The target is the bacterial endoribonuclease MazF, a toxin that cuts RNA. The binder is a nanobody, a single antibody domain that reaches its target through three loops, CDR1 to CDR3. All structures and binding outcomes here are computed, not measured, and whether any of these designs really binds is unknown. Both chains are numbered sequentially from their first residue.

Target, MazF: MIEVRRGDVVLVAFPFVSESQVQRKRRPALVVQSDRYNRRRAAVIIAAITSSRAHQELPSKVAVAKDSPEGLSAGLKLDSVVDCQTLATVPREEIVRRLGRFSPEFMRIVDRALEDALGLTPPT

Starting nanobody: QVQLQESGGGLVQAGGSLRLSCAASGSIISVYAMGWYRQAPGKEREFVAGISPFGSTDYADSVKGRFTISRDNAKNTVYLQMNSLKPEDTAVYYCAVGRPYSVDKARLKPSEYAYWGQGTQVTVSS

Predicted complex (target, then binder):
């Protein structure tokens, strides 16, 4: 079982249906679960990381260029978006490996996007 | 809480070149759309060039082929290379950073930029 911390970028095995067959695809995802629970729980809360191509601009989404320091430190091979509206709880055994991690500075930007997605942002 | 510092302006003869820099502090600019605007005396601030987080670019028609926007995310800096300068390029040039939620637009509405630099003067003499 892989040890994970908040801010880790991980490869997760997702079931996917293609042409009437169930296939498992491995996709990057961001660990957003508190480290208090990462040490205690068999499951991990993640935010989806998708390619830039299928994307609508929303406050809940954070761009990551593949050749930026953030994309390199995360081990991302494509221009990507952290989608804080697409959250999932996955068993730790679905985590294939760790690709890298985001800096605390980048995670503060993700925190704003999570707050937006979850309705935690106060009105201005 | 992004602070933007433009540099590289000055006086140059027509046909010359300048490179403007915009160094950012207080946040990671790789996640934002960035833009260059300019304002000549007695005129409204106008779009010059923009670059998306993913590297798409857009230019005002008056500068296409002469100006190039780029970014160095490791240095948290955006550049404007200005070639074949003309007297009508004389203006104060401003760097702007979009709101942190922008994804892949090179050109935003002026209201969609969260922070602006103080500007650098470019003067092109005939």
């Amino acid at each position: 079982m892989i040890e994970v911390r908040r801010g880790d970028v991980v490869l997760v095995a997702f079931p996917f249906v293609s042409e009437s067959q169930v296939q498992r695809k491995r996709r990057p995802a961001l660990v957003v679960q508190s480290d208090r629970y990462n040490r205690r729980r068999a499951a991990v809360i993640i935010a989806a990381i998708t390619s830039s191509r299928a994307h609508q601009e929303l406050p809940s989404k954070v761009a990551v260029a593949k050749d930026s320091p953030e994309g390199l430190s995360a081990g991302l091979k494509l221009d990507s978006v952290v989608d804080c509206q697409t959250l999932a709880t996955v068993p730790r055994e679905e985590i294939v490996r760790r690709l890298g991690r985001f800096s605390p500075e980048f995670m503060r930007i993700v925190d704003r996007a999570l707050e937006d997605a979850l309705g935690l942002t106060p009105p201005t | 809480q992004v602070q933007l510092q433009e540099s590289g302006g000055g006086l140059v003869q027509a046909g010359g070149s300048l490179r403007l820099s915009c160094a950012a502090s207080g946040s990671i600019i790789s996640v934002y759309a960035m833009g260059w605007y300019r304002q000549a005396p007695g005129k409204e601030r106008e779009f010059v060039a923009g670059i998306s987080p993913f590297g798409s670019t857009d230019y005002a028609d008056s500068v296409k082929g002469r100006f190039t926007i780029s970014r160095d995310n490791a240095k948290n800096t955006v550049y404007l290379q200005m070639n074949s300068l003309k007297p009508e390029d004389t203006a104060v040039y401003y760097c702007a950073v979009g709101r942190p939620y922008s994804v892949d637009k090179a050109r935003l509405k002026p209201s969609e930029y969260a922070y602006w630099g103080q500007g650098t003067q470019v003067t092109v003499s005939s």

The surface covered by the binder mixes greasy and charged ground. At its centre, target strand residues Lys61 to Val64 lie near Ser80 and Val81. To one side are the helical residues Glu70, Glu105, Phe106 and Ile109; to the other, the loop from His55 to Pro59, with acidic Glu57. In the starting model, binder Ile28 and Val31 (CDR1) met the helical side, with Ser30 hydrogen-bonded to Glu70. Phe54 (CDR2) covered the centre, from Ser52 and Ala63 to Val81. CDR3 followed the loop through Tyr101, Val103, Asp104 and Lys105. This design was the first template; each variant was compared with the best design so far.

## Variant 1: positions 28 and 102

The replacements were p.Ile28Gln + p.Ser102Phe. The predicted interface was likely far worse than the template's, so the template stayed. Ile28 had rested on target Glu70, Glu105 and Phe106, while Ser102 only grazed Glu57. Neither new side chain could be placed reliably. Polar Gln probably suited the greasy contact with Phe106 less well, but the pair does not show which replacement did the harm.

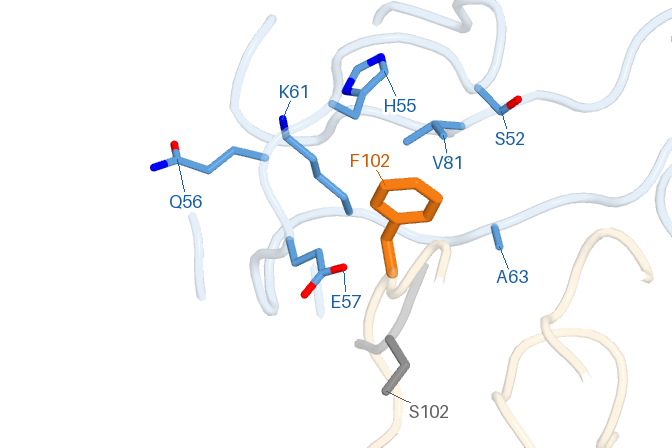
Close-up of p.Ser102Phe near target His55, Glu57 and Lys61, with the old side chain gray, the new one orange and the target blue. These views use one predicted model apiece and draw its polar contacts as dashes; the text counts only contacts that most of the models share.

## Variant 2: positions 31 and 103

With p.Val31Ile + p.Val103Tyr, predicted affinity was diminished versus the template, which was kept. Residue 31 exchanged target Val62 and Phe106 for Ile109. Tyr103 gave up His55 but reached Lys61 and Ala63, added a hydrogen bond to the backbone of Gln56, and kept its own backbone hydrogen bond to Glu57. These contacts do not clearly explain the loss.

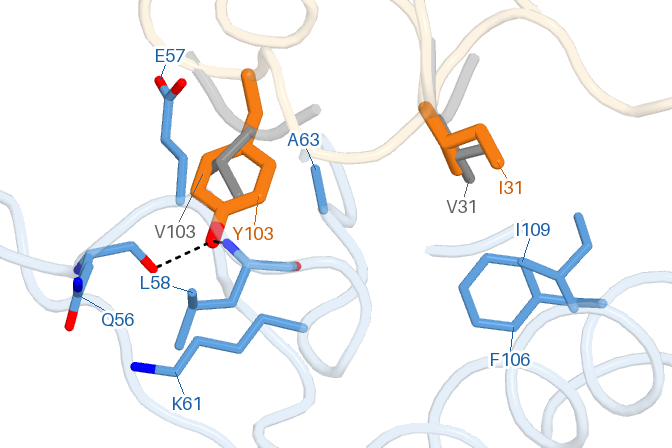
Close-up of p.Val31Ile and p.Val103Tyr beside target Glu57, Lys61, Phe106 and Ile109.

## Variant 3: positions 28 and 54

Carrying p.Ile28Met + p.Phe54Tyr, the modelled complex appeared far less stable than the template, which remained in place. Phe54 had covered a broad patch of the target, including Ala63, Val64 and Val81. The model gave no dependable position for Tyr54 or Met28. The hydroxyl of Tyr may be unwelcome on so greasy a patch, though Met28 could equally have contributed.

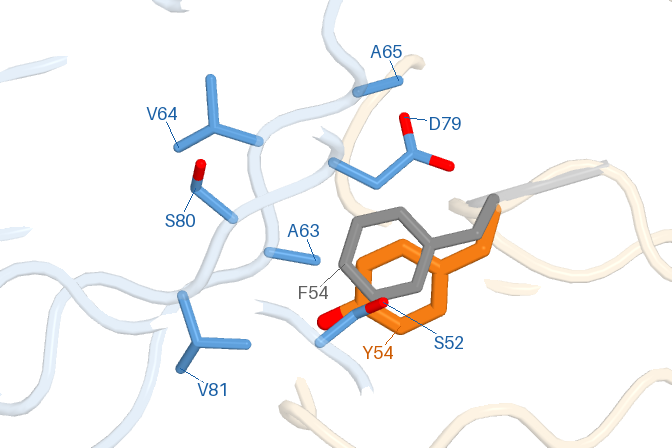
Close-up of p.Phe54Tyr, laid onto the earlier design's pose, near target Ala63, Val64, Asp79 and Val81.

## Variant 4: positions 31 and 104

After p.Val31Ile + p.Asp104Gly, the binder was predicted to bind much more loosely, and the template did not change. Ile31 held on to target Val62 but traded Phe106 for Ile109. Asp104 had made a backbone hydrogen bond to Glu57; Gly104 kept no lasting contact. Gly is small and flexible, which may have cost CDR3 its hold there, but the two effects cannot be separated.

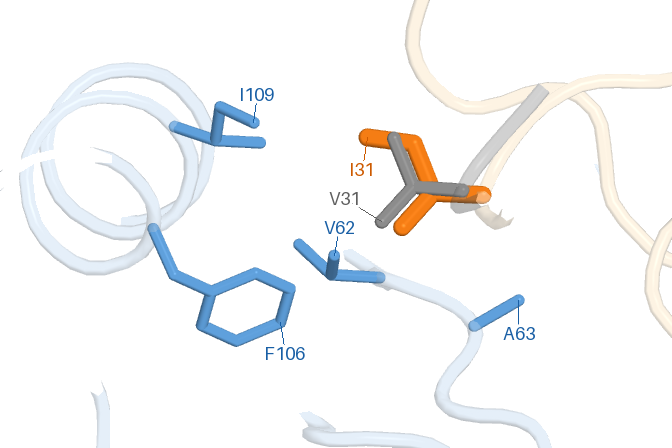
Close-up of p.Val31Ile near target Val62, Phe106 and Ile109.

## Variant 5: positions 102 and 105

The binder was changed by p.Ser102Ile + p.Lys105Trp, and the predicted consequence for binding was severe impairment. The template was retained. Ile102, like Ser102, only skimmed target Glu57, and Trp105 still touched that residue. Neighbouring Asp104 even gained a hydrogen bond to His55. The likeliest cost is the positive charge of Lys105, lost beside an acidic partner.

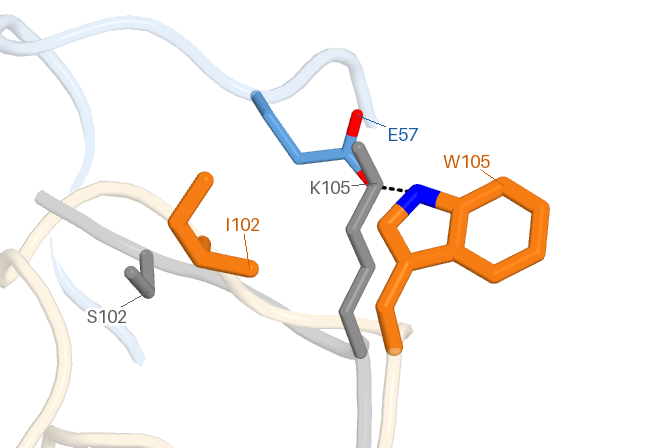
Close-up of p.Ser102Ile and p.Lys105Trp at target Glu57.

## Variant 6: positions 54 and 102

According to the structural model, p.Phe54Val + p.Ser102Asn greatly decreased binding to the target, and the template went forward unaltered. Phe54 had spanned the patch from target Ser52 to Val81, whereas Ser102 contributed little. Neither replacement settled into a trustworthy position. Val is much smaller than Phe and probably could not cover the same patch, although Asn102 was changed as well.

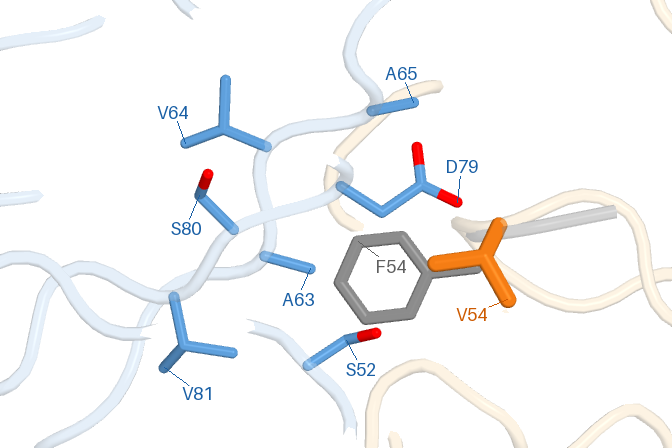
Close-up of p.Phe54Val, laid onto the earlier design's pose, near target Ser52, Ala63, Ala65 and Val81.

## Variant 7: positions 100 and 102

For p.Pro100Met + p.Ser102Tyr, the predicted interface was likely better than the template's, and this variant became the new template. Pro100 had no steady contact; Met100 lay against target Leu58 and Pro59. Tyr102 spread over His55, Glu57, Lys61, Val62, Ala63 and Val81 and hydrogen-bonded to the backbone of Ser52. Tyr101 also gained a backbone-to-backbone hydrogen bond with Ala63. The added contact area probably helped, but the credit cannot be divided.

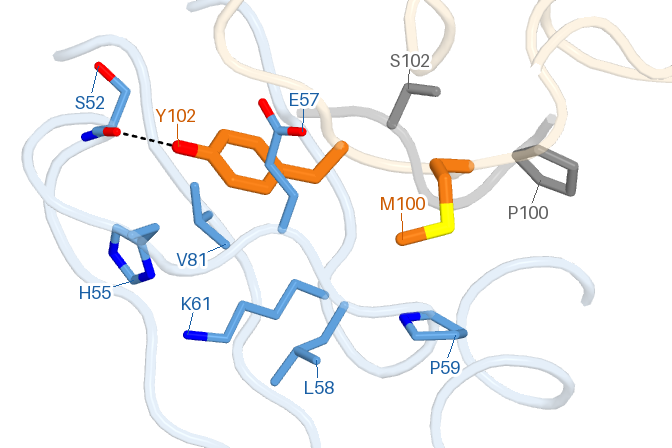
Close-up of p.Pro100Met and p.Ser102Tyr near target Ser52, His55, Leu58, Pro59 and Lys61.

## Variant 8: positions 28 and 102

With p.Ile28Glu + p.Tyr102Trp, predicted affinity was greatly diminished versus the template, so Ile28 and Tyr102 were kept. Both had been well anchored, and neither replacement found a dependable pose. Glu28 would put a negative charge close to target Glu70 and Glu105, where repulsion is likely. The part played by Trp102 remains unknown.

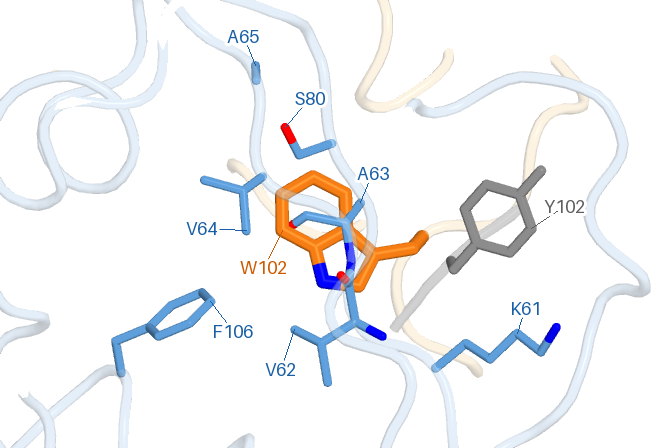
Close-up of p.Tyr102Trp, laid onto the earlier design's pose, near target Lys61, Val62, Ala63 and Phe106.

## Variant 9: positions 28 and 30

Carrying p.Ile28Ser + p.Ser30Ile, the modelled complex appeared far less stable than the template, which held its place. The pair reversed the local pattern: greasy Ile28 had met target Phe106, and polar Ser30 had hydrogen-bonded to Glu70. Neither new residue could be located with confidence. Ile30 cannot replace that side-chain hydrogen bond, and Ser28 offers little greasy surface, so either could have hurt.

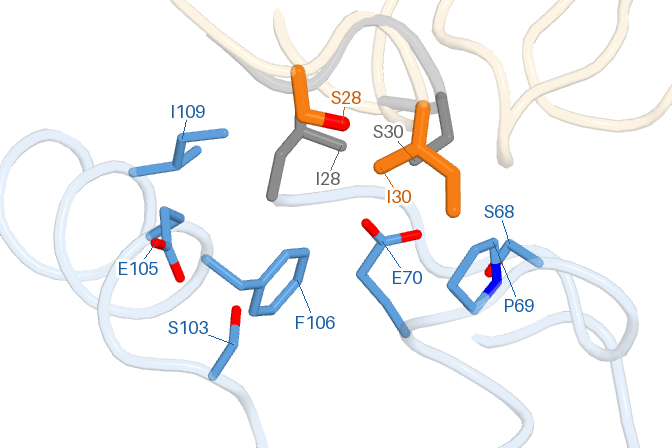
Close-up of p.Ile28Ser and p.Ser30Ile, laid onto the earlier design's pose, near target Glu70, Glu105 and Phe106.

## Variant 10: positions 104 and 105

After p.Asp104Asn + p.Lys105Arg, the binder was predicted to bind tighter, and both replacements entered the template. The listed contacts hardly moved: residue 104 kept its backbone hydrogen bond to target Glu57, and residue 105 kept its salt bridge to the same residue. Asn104 did remove a negative charge close to Glu57, which may have eased repulsion, but the effect of Arg105 was not tested apart.

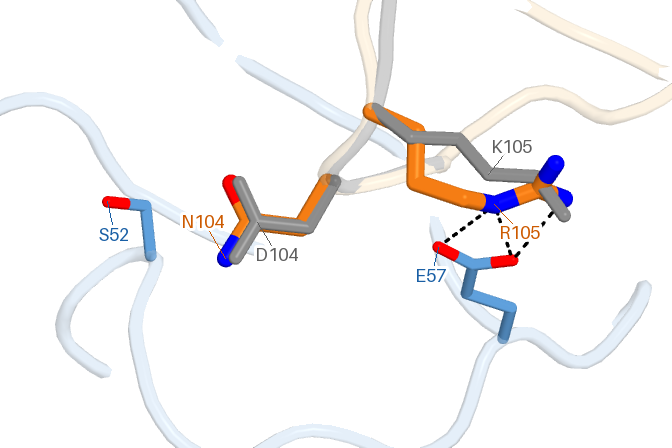
Close-up of p.Asp104Asn and p.Lys105Arg near target Ser52 and Glu57.

## Variant 11: positions 101 and 102

The binder was changed by p.Tyr101Glu + p.Tyr102Ser, and the predicted consequence for binding was impairment. The template was not replaced. Glu101 still touched target Val62 and Ile109, kept the backbone pairing with Ala63, and formed a salt bridge with Arg112. Ser102 made hydrogen bonds at His55 and Leu58 but lost most of the surface Tyr102 had covered. That lost aromatic area probably outweighed the new polar contacts.

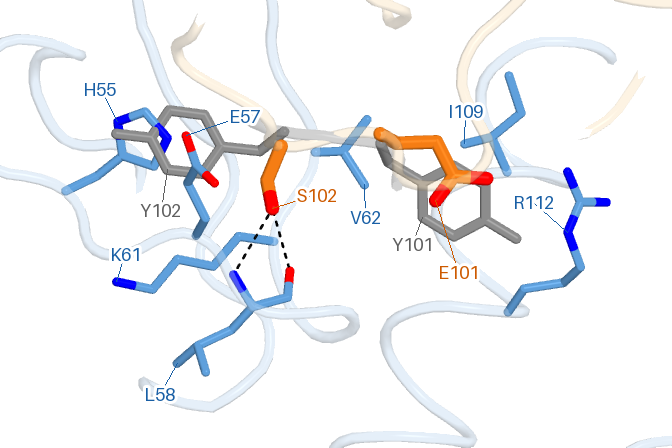
Close-up of p.Tyr101Glu and p.Tyr102Ser near target His55, Lys61, Ile109 and Arg112.

## Variant 12: positions 54 and 101

According to the structural model, p.Phe54Ile + p.Tyr101Trp greatly decreased binding to the target, leaving the template as it was. Phe54 had contacted target Ser52, Ala63, Ala65 and Asp79; Tyr101 had met Val62, Ile109 and Arg112. Both replacements were left without a clear placement. Ile lacks the flat aromatic ring of Phe, and Trp is bulkier than Tyr, so either change may have upset the fit.

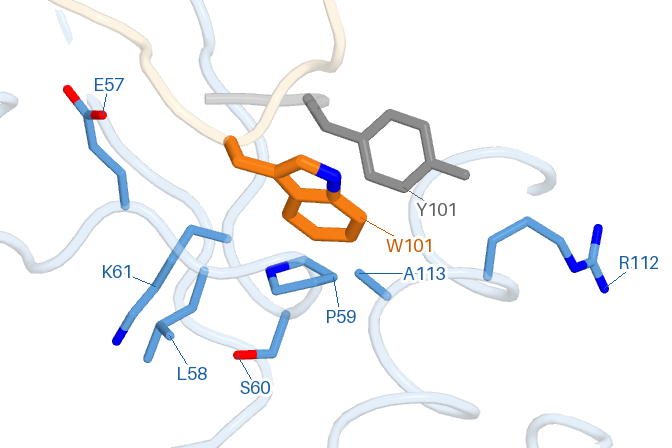
Close-up of p.Tyr101Trp, laid onto the earlier design's pose, near target Leu58, Lys61 and Arg112.

## Variant 13: positions 31 and 105

For p.Val31Leu + p.Arg105Asp, the predicted interface was likely far worse than the template's, and the template carried on. Val31 had lain against target Val62, Phe106 and Ile109, while Arg105 had formed a salt bridge with Glu57. No firm pose emerged for either new residue. Asp105 would set negative against negative at Glu57, a probable source of harm, with Leu31 a possible second one.

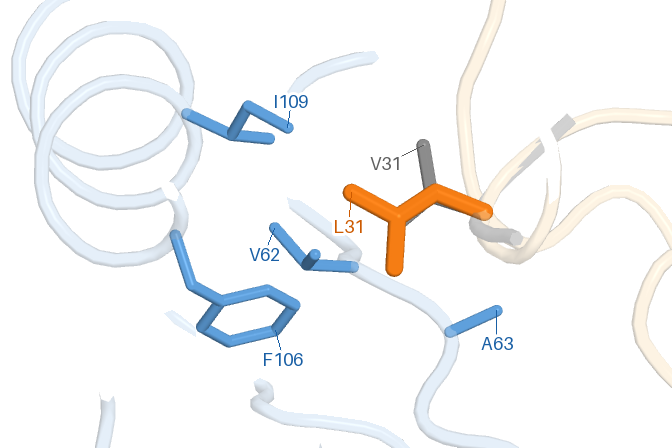
Close-up of p.Val31Leu, laid onto the earlier design's pose, near target Val62, Phe106 and Ile109.

## Variant 14: positions 100 and 103

With p.Met100Leu + p.Val103Thr, predicted affinity improved over the template, and the variant took its place. Leu100 kept target Glu57 and Pro59 but let go of Leu58. Thr103 stayed against Glu57 and added a hydrogen bond to it, which a Val side chain cannot make. Asn104 exchanged its backbone hydrogen bond to Glu57 for a side-chain one to the backbone of Ser52. The polar gain at 103 may have helped, though Leu100 came with it.

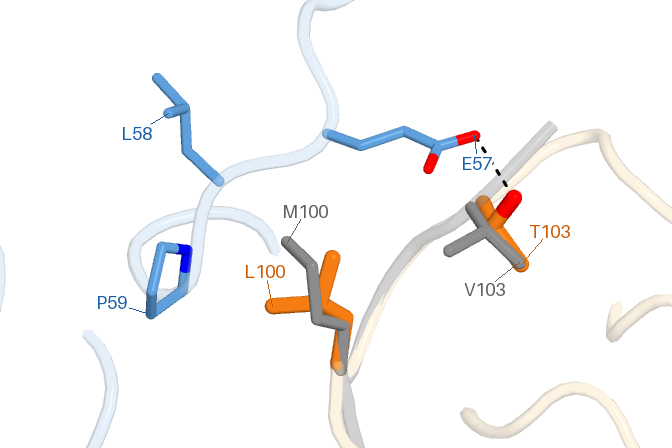
Close-up of p.Met100Leu and p.Val103Thr near target Glu57, Leu58 and Pro59.

## Variant 15: positions 101 and 102

Carrying p.Tyr101Trp + p.Tyr102Val, the modelled complex appeared far less stable than the template, which was left intact. The two Tyr residues had together covered target residues from His55 to Ala63, plus Ile109 and Arg112. Neither replacement was placed convincingly. Val102 has neither the ring nor the hydroxyl of Tyr, a likely loss, but Trp101 may share the blame.

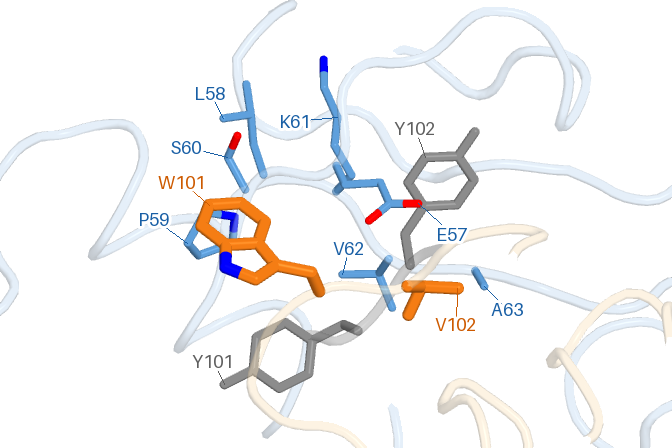
Close-up of p.Tyr101Trp and p.Tyr102Val, laid onto the earlier design's pose, near target Glu57, Leu58, Lys61 and Val62.

## Variant 16: positions 31 and 104

After p.Val31Leu + p.Asn104Leu, the binder was predicted to bind much more loosely, so Val31 and Asn104 stayed in the template. Asn104 had hydrogen-bonded through its side chain to the backbone of target Ser52, something Leu cannot do. That loss probably mattered, but Leu31 was also poorly resolved, and the pair leaves their shares open.

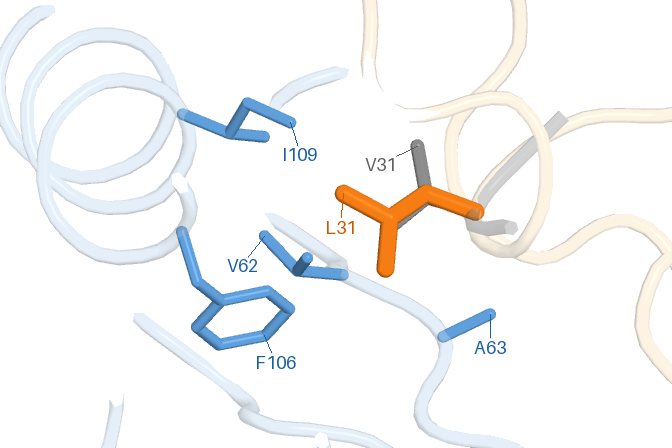
Close-up of p.Val31Leu, laid onto the earlier design's pose, near target Val62, Ala63, Phe106 and Ile109.

## Variant 17: positions 30 and 105

The binder was changed by p.Ser30Val + p.Arg105Tyr, and the predicted consequence for binding was severe impairment. The template survived unchanged. Ser30 had hydrogen-bonded to target Glu70, and Arg105 had bridged to Glu57. Val cannot make the first contact, nor uncharged Tyr the second. Losing both acid-facing contacts is a plausible cause, although the new side chains had no reliable pose.

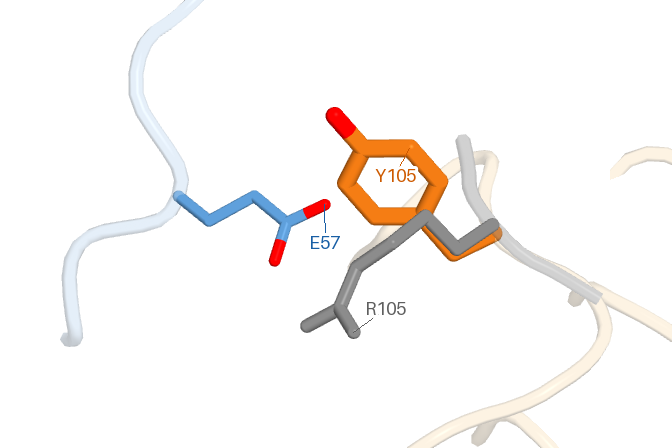
Close-up of p.Arg105Tyr, laid onto the earlier design's pose, at target Glu57.

## Variant 18: positions 28 and 101

According to the structural model, p.Ile28Tyr + p.Tyr101Ser decreased binding to the target, and the template was kept. Tyr28 still touched target Glu70 and Phe106, swapping Ile109 for Glu105. Ser101 retained the backbone pairing with Ala63 and hydrogen-bonded to the backbone of Lys61, but lost Val62, Ile109 and Arg112. The smaller side chain at 101 probably gave up too much contact area.

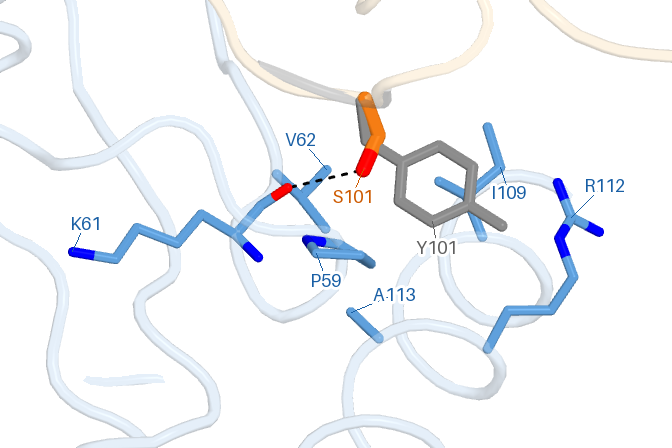
Close-up of p.Tyr101Ser near target Lys61, Val62, Ile109 and Arg112.

## The final design

The overall best was the template set by Variant 14. Relative to the starting design it carried p.Pro100Leu + p.Ser102Tyr + p.Val103Thr + p.Asp104Asn + p.Lys105Arg, and it was predicted to bind far better.

Final nanobody: QVQLQESGGGLVQAGGSLRLSCAASGSIISVYAMGWYRQAPGKEREFVAGISPFGSTDYADSVKGRFTISRDNAKNTVYLQMNSLKPEDTAVYYCAVGRLYYTNRARLKPSEYAYWGQGTQVTVSS

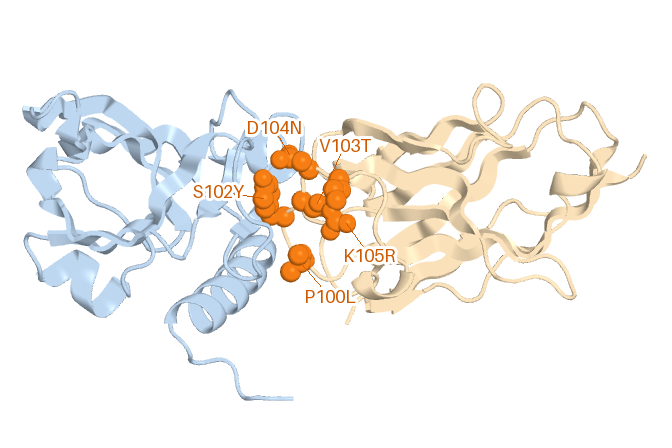
The whole final complex, with the target pale blue, the binder pale orange and the side chains that differ from the start shown as orange spheres.

## What this target wants from a binder

The predictions favor a greasy CDR1 and CDR2 joined to an aromatic and polar CDR3. At binder position 28, Ile served best beside target Phe106; Gln, Glu, Ser and even Met all appeared in variants that fared far worse, and Tyr in one that fared worse. Val31 was likewise never improved by Ile or Leu. Ser30 is best kept for its hydrogen bond to Glu70. Phe54 appears to need its full, unadorned ring, since variants with Tyr, Val or Ile there all fell far behind.

In CDR3, Tyr is favored at both 101 and 102, where it covers the strand around Lys61 to Ala63. Trp, though also aromatic, never succeeded at either position. Position 100 accepted Met and then Leu near Pro59. Around acidic Glu57, the predictions favor Thr103 and a positive charge at 105, with Arg in the best design; Asp, Trp and Tyr at 105 came with large losses. Asn104 is preferred to Asp, Gly or Leu.

What to avoid is negative charge facing Glu57 or Glu70, and small side chains where an aromatic ring covers the strand. Because every variant paired two replacements, these lessons about single positions remain inferences; testing each replacement alone would sharpen them.